Student: The target is a BLUF domain-containing protein from Sphingomonas, and the binder is an 80-residue minibinder.
Target sequence: MYSLVYVSRSLLPSGQAAAEIDSIVNVSTARNAAAGVTGALLYTGTRFAQLLEGEEAAVLDIMASIARDARHCDVVTIDQGPVAARRFSRWSLVYVGHSTFAAGIVERALAENGEPDGYALRNLMRLLQELARPLAPPPEE
Starting binder, the first parent: SKLEEKIDRVYDRGMSLGVRFDKKLKENGEDPDEHELFRKLKEYLDIVDDYRRYGDISEEEIDKILDELEEIIEEILRNQ

Predicted complex (target, then binder):
């Protein structure tokens, strides 16, 4: 199981962001499901952040396609590597918003990229996981 | 340590609440950046985050900040 998280700068026009995001979601949902890739996409009005999770070759192949997408630039991989278990049951868009809280988490992860303690990365992971709801806990009654 | 455990527990509670509260406010047509209680939550989370990175205040001061942050969390939960 392989995990990759990136942040990028959005090039979406403000007046058409909703329609473009719907298009991204439709294409990504089908593509990622077909590849067994799960995760979360987040949009803050100025940035995308996304986690991809699955087989390494599939994740990296999808990431190469993402890196070529003209709807964003300045794509930075924040973290990647093998993981013990799948954390996301599906791929979904988990946030579209403009708050300084969410944007600040994303901006700090980018600004502090490569820092040994990883506090900014952990906050970004929390944002993505909390909004996506990790793989379901054991069923209640 | 006991203090480190408290920092992690309270910060995790506050961050999780902050994420959900942000989403709830947006769904209600409200602006999180102009909501007083949300702004206070964010302010205190930022203080804890700075302490975790820089150790910029004393252990006694961060412990008091954590108590105040818990009070803010409980106030938000009472109003939901």
């Amino acid at each position: 199981m392989y995990s990759l998280v990136y942040v990028s700068r959005s090039l979406l026009p403000s007046g058409q962001a909703a329609a473009e995001i719907d298009s991204i979601v439709n294409v990504s949902t089908a593509r990622n499901a077909a590849a067994g890739v799960t995760g979360a996409l987040l949009y803050t009005g100025t940035r995308f952040a996304q986690l991809l999770e699955g087989e390494e070759a599939a994740v990296l192949d999808i990431m190469a396609s993402i890196a070529r997408d003209a709807r964003h630039c300045d794509v930075v991989t924040i973290d990647q590597g093998p993981v013990a278990a799948r954390r996301f049951s599906r791929w979904s868009l988990v946030y579209v918003g403009h708050s300084t809280f969410a944007a600040g988490i994303v901006e700090r992860a980018l600004a502090e990229n490569g820092e040994p303690d990883g506090y900014a990365l952990r906050n970004l992971m929390r944002l993505l996981q909390e909004l996506a709801r990790p793989l379901a806990p054991p069923p209640e009654e | 340590s006991k203090l480190e455990e408290k920092i992690d527990r309270v910060y995790d509670r506050g961050m999780s609440l902050g994420v959900r509260f942000d989403k709830k406010l947006k769904e209600n047509g409200e602006d999180p950046d102009e909501h007083e209680l949300f702004r206070k939550l964010k302010e205190y989370l930022d203080i804890v985050d700075d302490y975790r990175r820089y150790g910029d205040i004393s252990e006694e001061e961060i412990d008091k900040i954590l108590d105040e942050l818990e009070e803010i969390i409980e106030e938000i939960l009472r109003n939901q």
All the structures and binding effects discussed here are computed predictions, not measurements. What does the swap Arg20→Lys, in the binder's helix 1, do?

Tutor: It is predicted to be harmless, and the parent stays. Arg20 forms a salt bridge with the target's Glu130, while Lys20 hardly reaches it. Lysine keeps the positive charge near that acid, which may be why little changes.

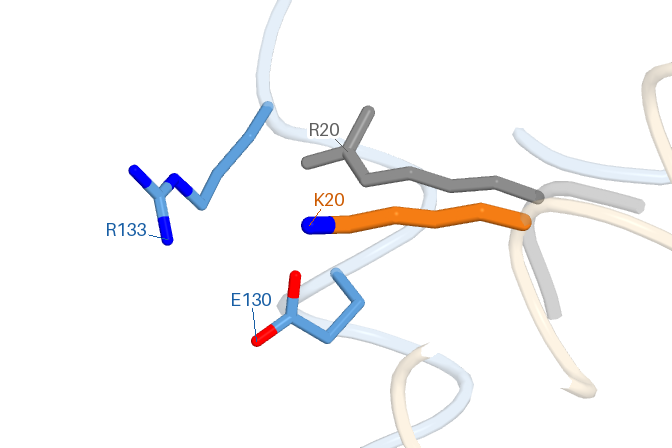
Arg20→Lys, with the old side chain in gray, the new one in orange, and the target's Glu130 and Arg133 in blue. Throughout, dashed lines are the polar contacts of just the one model drawn; the text counts only contacts that most of the models share.

Student: Next, Met15→Ala/Asp50→Gln, in helices 1 and 2?

Tutor: This mutant scores far below the parent, which is kept. Met15 packs against the target's Phe101, Ile105, Asn123 and Arg126; Ala15 keeps only Phe101. Position 50 has no steady target contact before or after. The binder also shifts, and Tyr11, Ser16 and Asp22 lose hydrogen bonds to the target. The small alanine probably fills too little space, though the pair was not split.

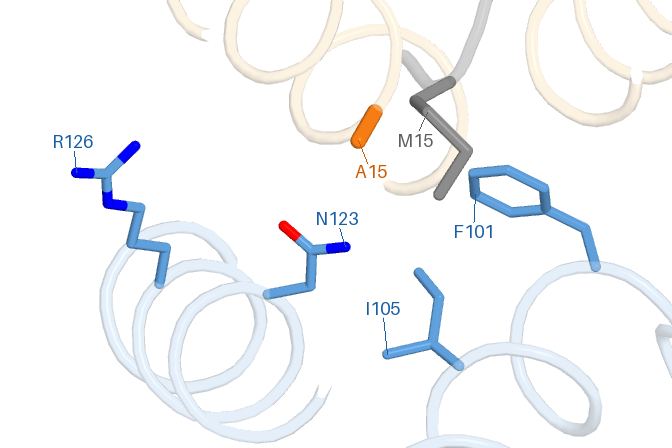
Met15→Ala, with the target's Phe101, Ile105, Asn123 and Arg126.

Student: And Asp33→Asn/Lys42→Phe, the first in the loop and the second in helix 2?

Tutor: It scores below the parent, so neither swap is carried forward. Asn33 still hydrogen-bonds to the target's Thr100, side chain and backbone, and adds the backbone of His98. Phe42 rests on Thr100 and Phe101, just as Lys42 does. Elsewhere, binder Asp49 loses its salt bridge with target Arg108. With so much contact preserved, the contacts don't really explain the drop.

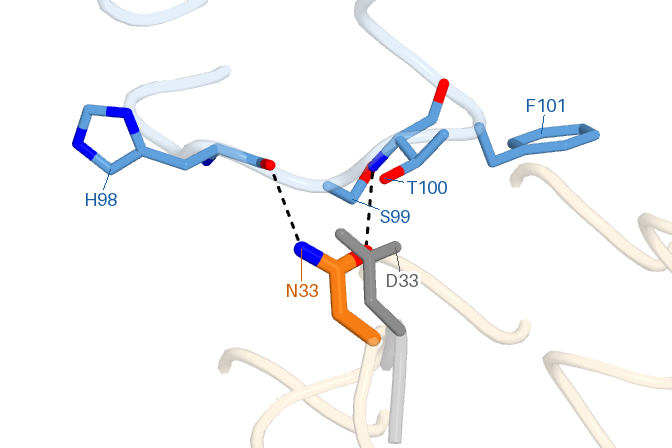
Asp33→Asn, with the target's His98, Ser99, Thr100 and Phe101.

Student: What about Asp12→Asn in helix 1?

Tutor: No real change is predicted, and the parent stays. Asp12 makes a salt bridge with the target's Arg126; Asn12 replaces it with a hydrogen bond. A polar partner for that arginine may be enough here.

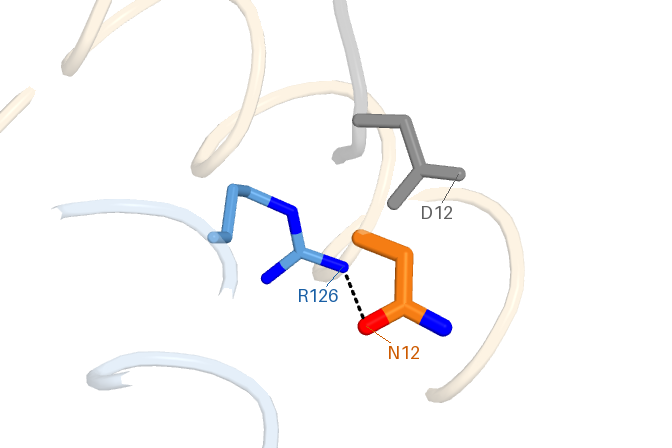
Asp12→Asn, with the target's Arg126.

Student: Same position, but Asp12→Tyr?

Tutor: That swap is expected to hurt, and it is dropped. Tyr12 hydrogen-bonds to the target's Asn123 and packs on Asn123, Arg126 and Glu130, but the binder shifts. Tyr11 loses its bond to Asn123, and Ser16 and Arg20 lose their polar links to Glu130. The bulky ring probably gains its own contacts at its neighbors' expense.

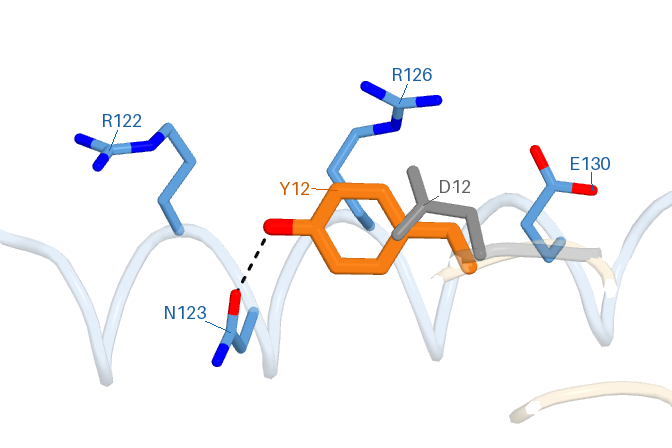
Asp12→Tyr, with the old binder laid onto the new pose and the target's Arg122, Asn123, Arg126 and Glu130.

Student: Now Phe38→Met, in helix 2?

Tutor: It scores above the parent and becomes the new parent. Both side chains pack on the target's Phe101. Around them, binder Lys23 and Glu27 now touch target Leu135, and Lys26 touches Tyr95, while Asp12, Asp22 and Pro32 each give up a packing contact. Methionine is greasy but more flexible than phenylalanine, so it may settle better against that ring.

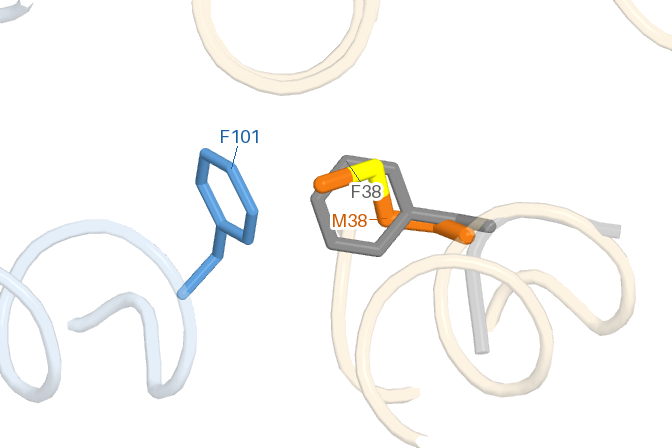
Phe38→Met, with the target's Phe101.

Student: On that parent, Asp49→Ala, also in helix 2?

Tutor: This one is predicted to be helpful, and it too is carried forward. Asp49 has a salt bridge with the target's Arg108; Ala49 only packs on it. Binder Asp8 gains a hydrogen bond to target Tyr119, and Asp22 now packs on Phe101. Arg108 still has an acidic partner in binder Asp46, which may make the lost charge affordable.

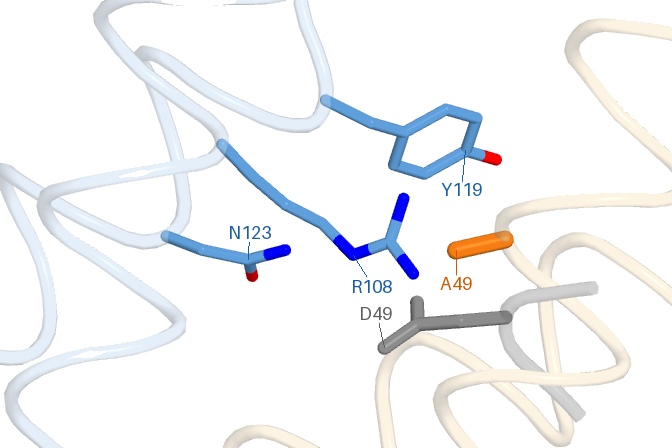
Asp49→Ala, with the target's Arg108, Tyr119 and Asn123.

Student: Then Gly18→Ala/Lys42→Asn, in helices 1 and 2?

Tutor: The mutant scores level with the parent, which stays. Ala18 packs on the target's Phe101, which Gly18 scarcely meets. Asn42 keeps Phe101 but loses Thr100, and binder Leu45 leaves Phe101. Small gains and losses may cancel, but the pair can't show which swap does what.

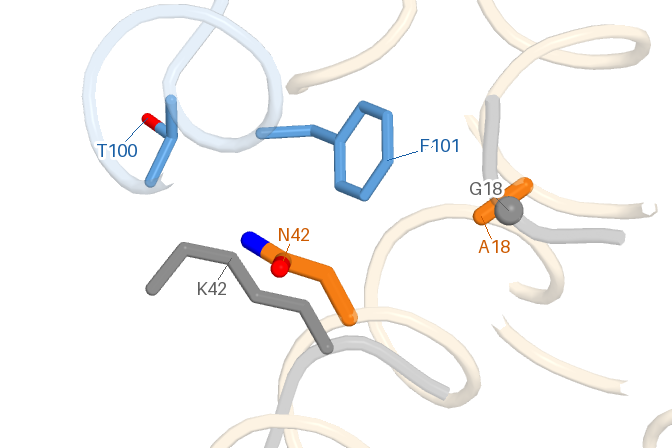
Lys42→Asn and Gly18→Ala, with the target's Thr100 and Phe101.

Student: How does Tyr11→Leu/Arg53→Lys fare, again one swap in each helix?

Tutor: About even with the parent, so nothing is carried forward. Leu11 still packs on the target's Tyr119 but lacks Tyr11's hydrogen bond to Asn123. Arg53 bonds to the backbone of target Ala111 and packs on Glu112; Lys53 keeps Glu112 and adds a salt bridge with Glu115. Asp8 loses its bond to Tyr119. Keeping a positive charge beside those acids plausibly limits the cost.

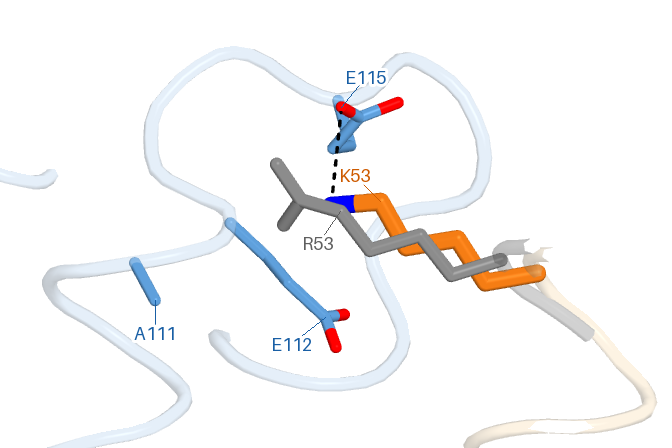
Arg53→Lys, with the target's Ala111, Glu112 and Glu115.

Student: And Glu27→Gln/Leu45→Met, in helices 1 and 2?

Tutor: It scores below the parent and is set aside. Gln27 packs on the target's Leu135 as Glu27 does. Met45 mostly loses Leu45's contact with Phe101, yet the Gly18→Ala/Lys42→Asn mutant loses that contact too, at no predicted cost. Other contacts come and go: Ser16 gains a hydrogen bond to Glu130, and Asp8 loses one to Tyr119. The contacts leave this result unexplained.

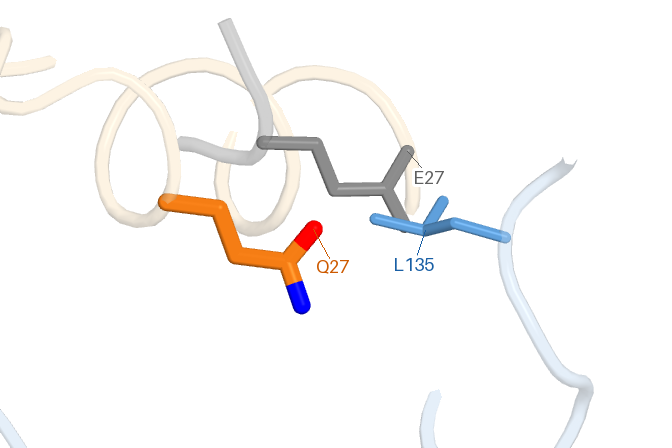
Glu27→Gln, with the target's Leu135.

Student: Ser16→Pro/Lys23→Arg, both in helix 1?

Tutor: The pair is expected to hurt, and the parent is unchanged. Pro16 packs on the target's Arg126, as Ser16 does, and also on Glu130. Arg23 keeps Leu131 and a hydrogen bond to the backbone of Arg133, but loses the one to the backbone of Glu130. Suspicion falls on the proline, since that residue usually disturbs a helix, but this pair alone can't prove it.

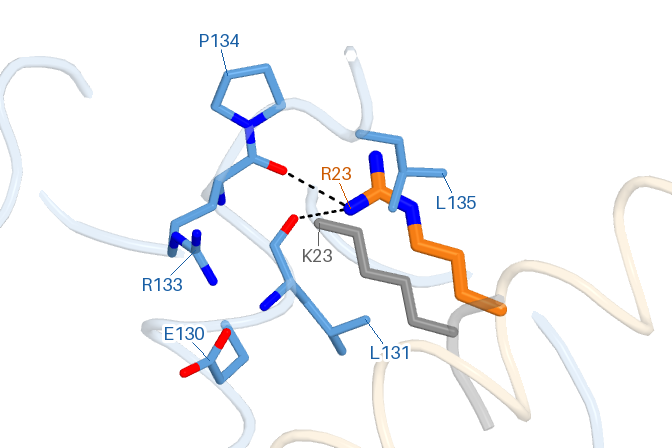
Lys23→Arg, with the target's Glu130, Leu131, Arg133, Pro134 and Leu135.

Student: What of Val19→Trp/Arg20→Lys, side by side in helix 1?

Tutor: It falls far below the parent and is rejected. Val19 packs on the target's Arg126, Leu127 and Glu130. Trp19 touches more residues, among them Tyr95, Phe101, Ile105 and Leu131, but gives up Arg126 and Glu130. Lys20 barely meets Glu130, though that swap alone looked harmless in the starting binder. The large ring probably crowds a space that suits valine: Met15, Asp8 and Asp22 all lose contacts.

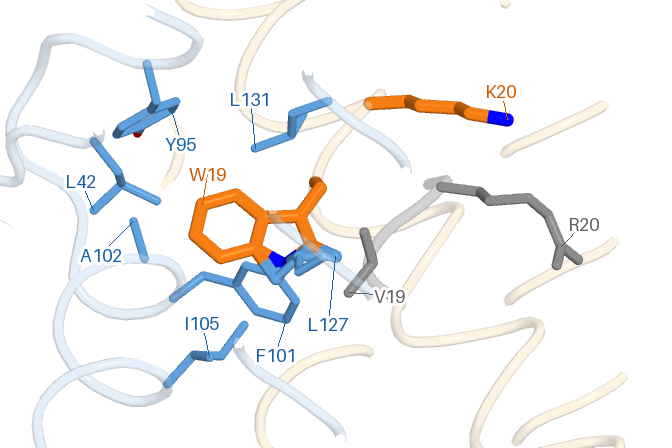
Val19→Trp and Arg20→Lys, with the target's Leu42, Tyr95, Phe101, Ala102, Ile105, Leu127 and Leu131.

Student: Glu27→Pro, near the end of helix 1?

Tutor: This swap is predicted to be harmful, so the parent remains. Pro27 loses Glu27's packing on the target's Leu135. In the nearby loop, Asp33 loses its contact with Ser99 and its hydrogen bonds to Thr100. Proline fits poorly within a helix, which could disturb the loop as well.

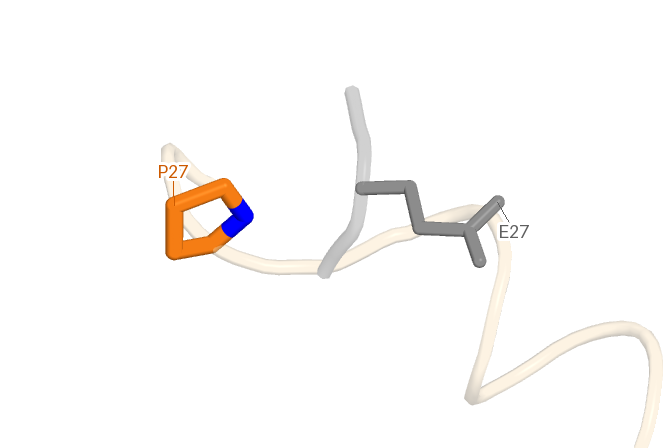
Glu27→Pro, with the old binder laid onto the new pose and no target residue close enough to be drawn.

Student: Asp8→Val/Asp46→Ile, one acid from each helix?

Tutor: The mutant scores far below the parent and goes no further. Val8 loses the hydrogen bond to the target's Tyr119, and Ile46 loses the salt bridge with Arg108. Losing Asp8's bond came without predicted harm in the Tyr11→Leu/Arg53→Lys mutant, so the missing charge opposite Arg108 may matter more. The two swaps were not tested apart.

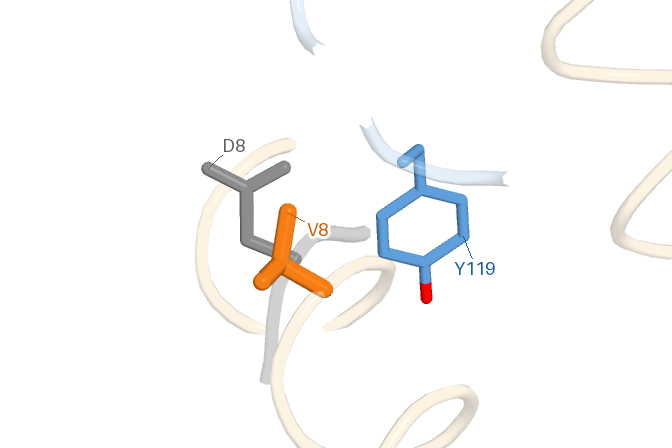
Asp8→Val, with the target's Tyr119.

Student: In the loop, Pro32→Tyr/Asp33→Glu?

Tutor: A large drop is predicted, and the parent holds. Tyr32 trades Pro32's contact with the target's Ser99 for packing and a hydrogen bond at Thr100. Glu33, however, has no steady contact, whereas Asp33 packs on Ser99 and Thr100 and hydrogen-bonds to Thr100, backbone included. Glutamate has the same charge but is longer, so size may matter here as well as charge.

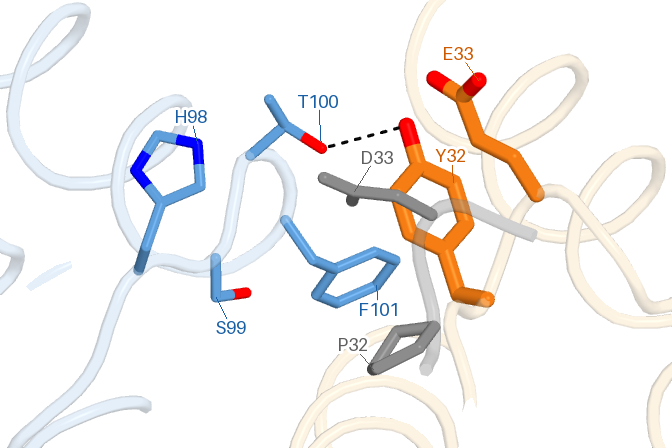
Asp33→Glu and Pro32→Tyr, with the target's His98, Ser99, Thr100 and Phe101.

Student: Tyr11→Asp/Lys23→Arg, both in helix 1?

Tutor: This pair scores above the parent and replaces it. Asp11 packs on and hydrogen-bonds to the target's Tyr119, giving up Tyr11's bond to Asn123. Arg23 keeps Lys23's hydrogen bonds to the backbone of Glu130 and Arg133, and adds a salt bridge with Glu130 and packing on Leu135. A larger, positive side chain plausibly suits this spot, but the gain belongs to the pair.

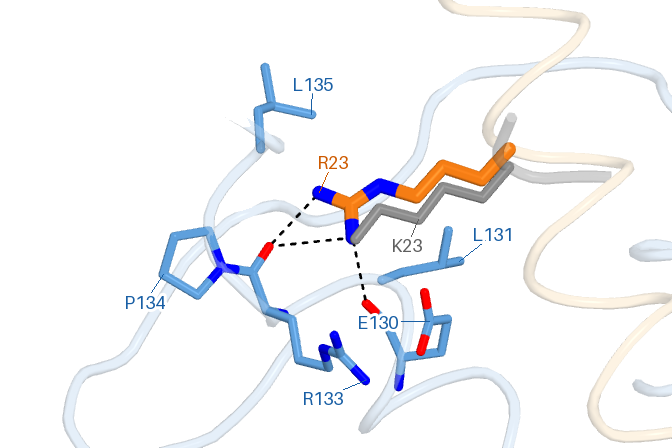
Lys23→Arg, with the target's Glu130, Leu131, Arg133, Pro134 and Leu135.

Student: On the new parent, Arg23→Glu/Arg53→Glu, in helices 1 and 2?

Tutor: It is expected to hurt badly, and the parent stays. Arg23 has the contacts just described, and Arg53 packs on and forms a salt bridge with the target's Glu112. For the mutant, the model finds no placement reliable enough to read contacts from. Putting negative charges near the target's own glutamates probably causes repulsion.

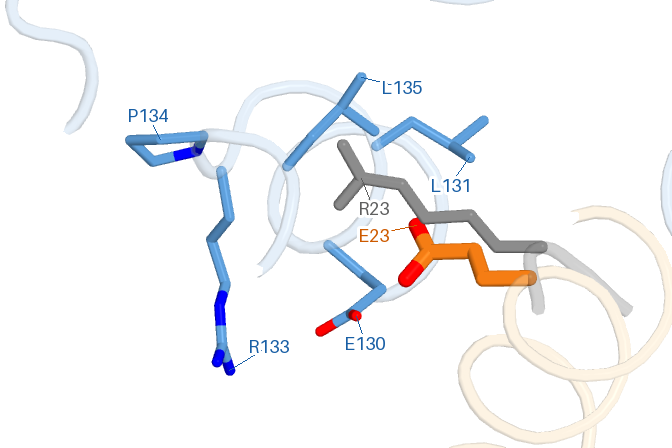
Arg23→Glu, laid onto the earlier design's pose, with the target's Glu130, Leu131, Arg133, Pro134 and Leu135.

Student: Gly18→Ala/Asp22→His, both in helix 1?

Tutor: Together they are predicted to be helpful, and both enter the new parent. Ala18 packs on the target's Phe101. His22 keeps Asp22's hydrogen bond to Ser99 and its packing on Phe101, and adds Tyr95. Arg23 trades its salt bridge with Glu130 for packing on Glu130 and Arg133. Histidine's aromatic ring may suit the target's Tyr95 and Phe101, though neither swap can take sole credit.

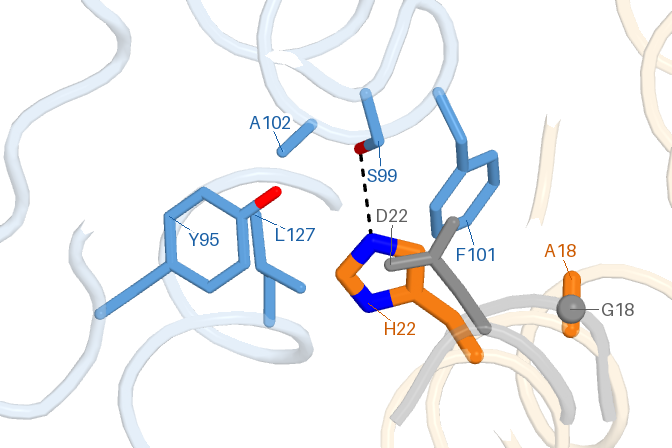
Asp22→His and Gly18→Ala, with the target's Tyr95, Ser99, Phe101, Ala102 and Leu127.

Student: And Met38→Val/Ala49→Gly, both in helix 2?

Tutor: This mutant scores far below the parent, which stands. Val38 loses Met38's contact with the target's Phe101, and Gly49 hardly touches Arg108 and Tyr119, where Ala49 packs. Val19 and Arg23 lose packing too. Both new side chains are smaller, so they probably leave gaps.

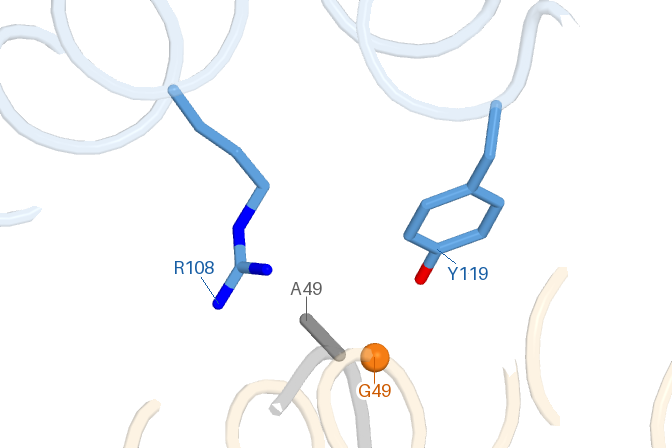
Ala49→Gly, with the target's Arg108 and Tyr119.

Student: So which design ends up best?

Tutor: The parent from Gly18→Ala/Asp22→His. It carries Tyr11→Asp, Gly18→Ala, Asp22→His, Lys23→Arg, Phe38→Met and Asp49→Ala, and is predicted to be far better than the starting binder.
Final binder: SKLEEKIDRVDDRGMSLAVRFHRKLKENGEDPDEHELMRKLKEYLDIVADYRRYGDISEEEIDKILDELEEIIEEILRNQ

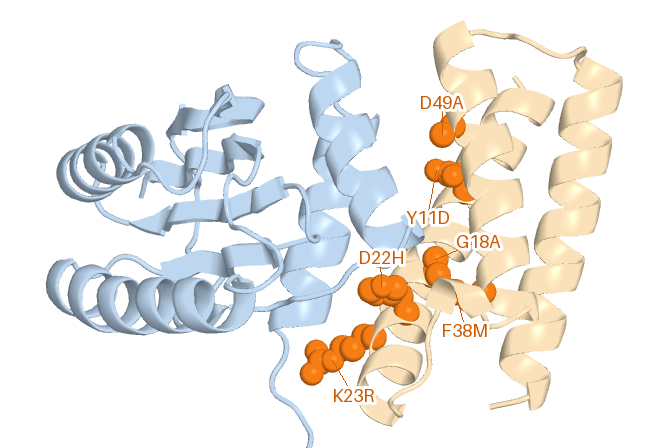
The whole final complex, with the target in pale blue, the binder in pale orange, and the side chains that differ from the start as orange spheres.

Student: What does this target want from a binder, then?

Tutor: The predictions favor a helix 1 with modest greasy side chains in its middle. Met15 and Val19 lie along the target's Phe101, Arg126 and Leu127, and Ala18 adds to the Phe101 contact. The mutants with Ala15 or Trp19 both fell far, though each carried a second swap. His22 seems well placed by Tyr95 and Phe101.

Charge should complement the target. Position 12 wants a compact polar or acidic side chain for Arg126: asparagine is tolerated, tyrosine is not. Positions 20, 23 and 53 favor positive side chains near Glu130, Glu112 and Glu115, with lysine or arginine both workable at 20 and probably at 53. In helix 2, Asp46 is worth keeping opposite Arg108, though its loss was tested only alongside another.

Also in helix 2, position 38 prefers methionine to phenylalanine against Phe101, and position 49 prefers alanine to aspartate. Shrinking both at once looks costly. In the loop, keep Pro32 and Asp33 by Ser99 and Thr100, since both mutants that altered Asp33 scored lower, each with a partner swap.

Avoid proline within helix 1, negative charge facing the target's glutamates, and bulk added just to gain contacts: Trp19 and Tyr12 both touched plenty and still scored lower.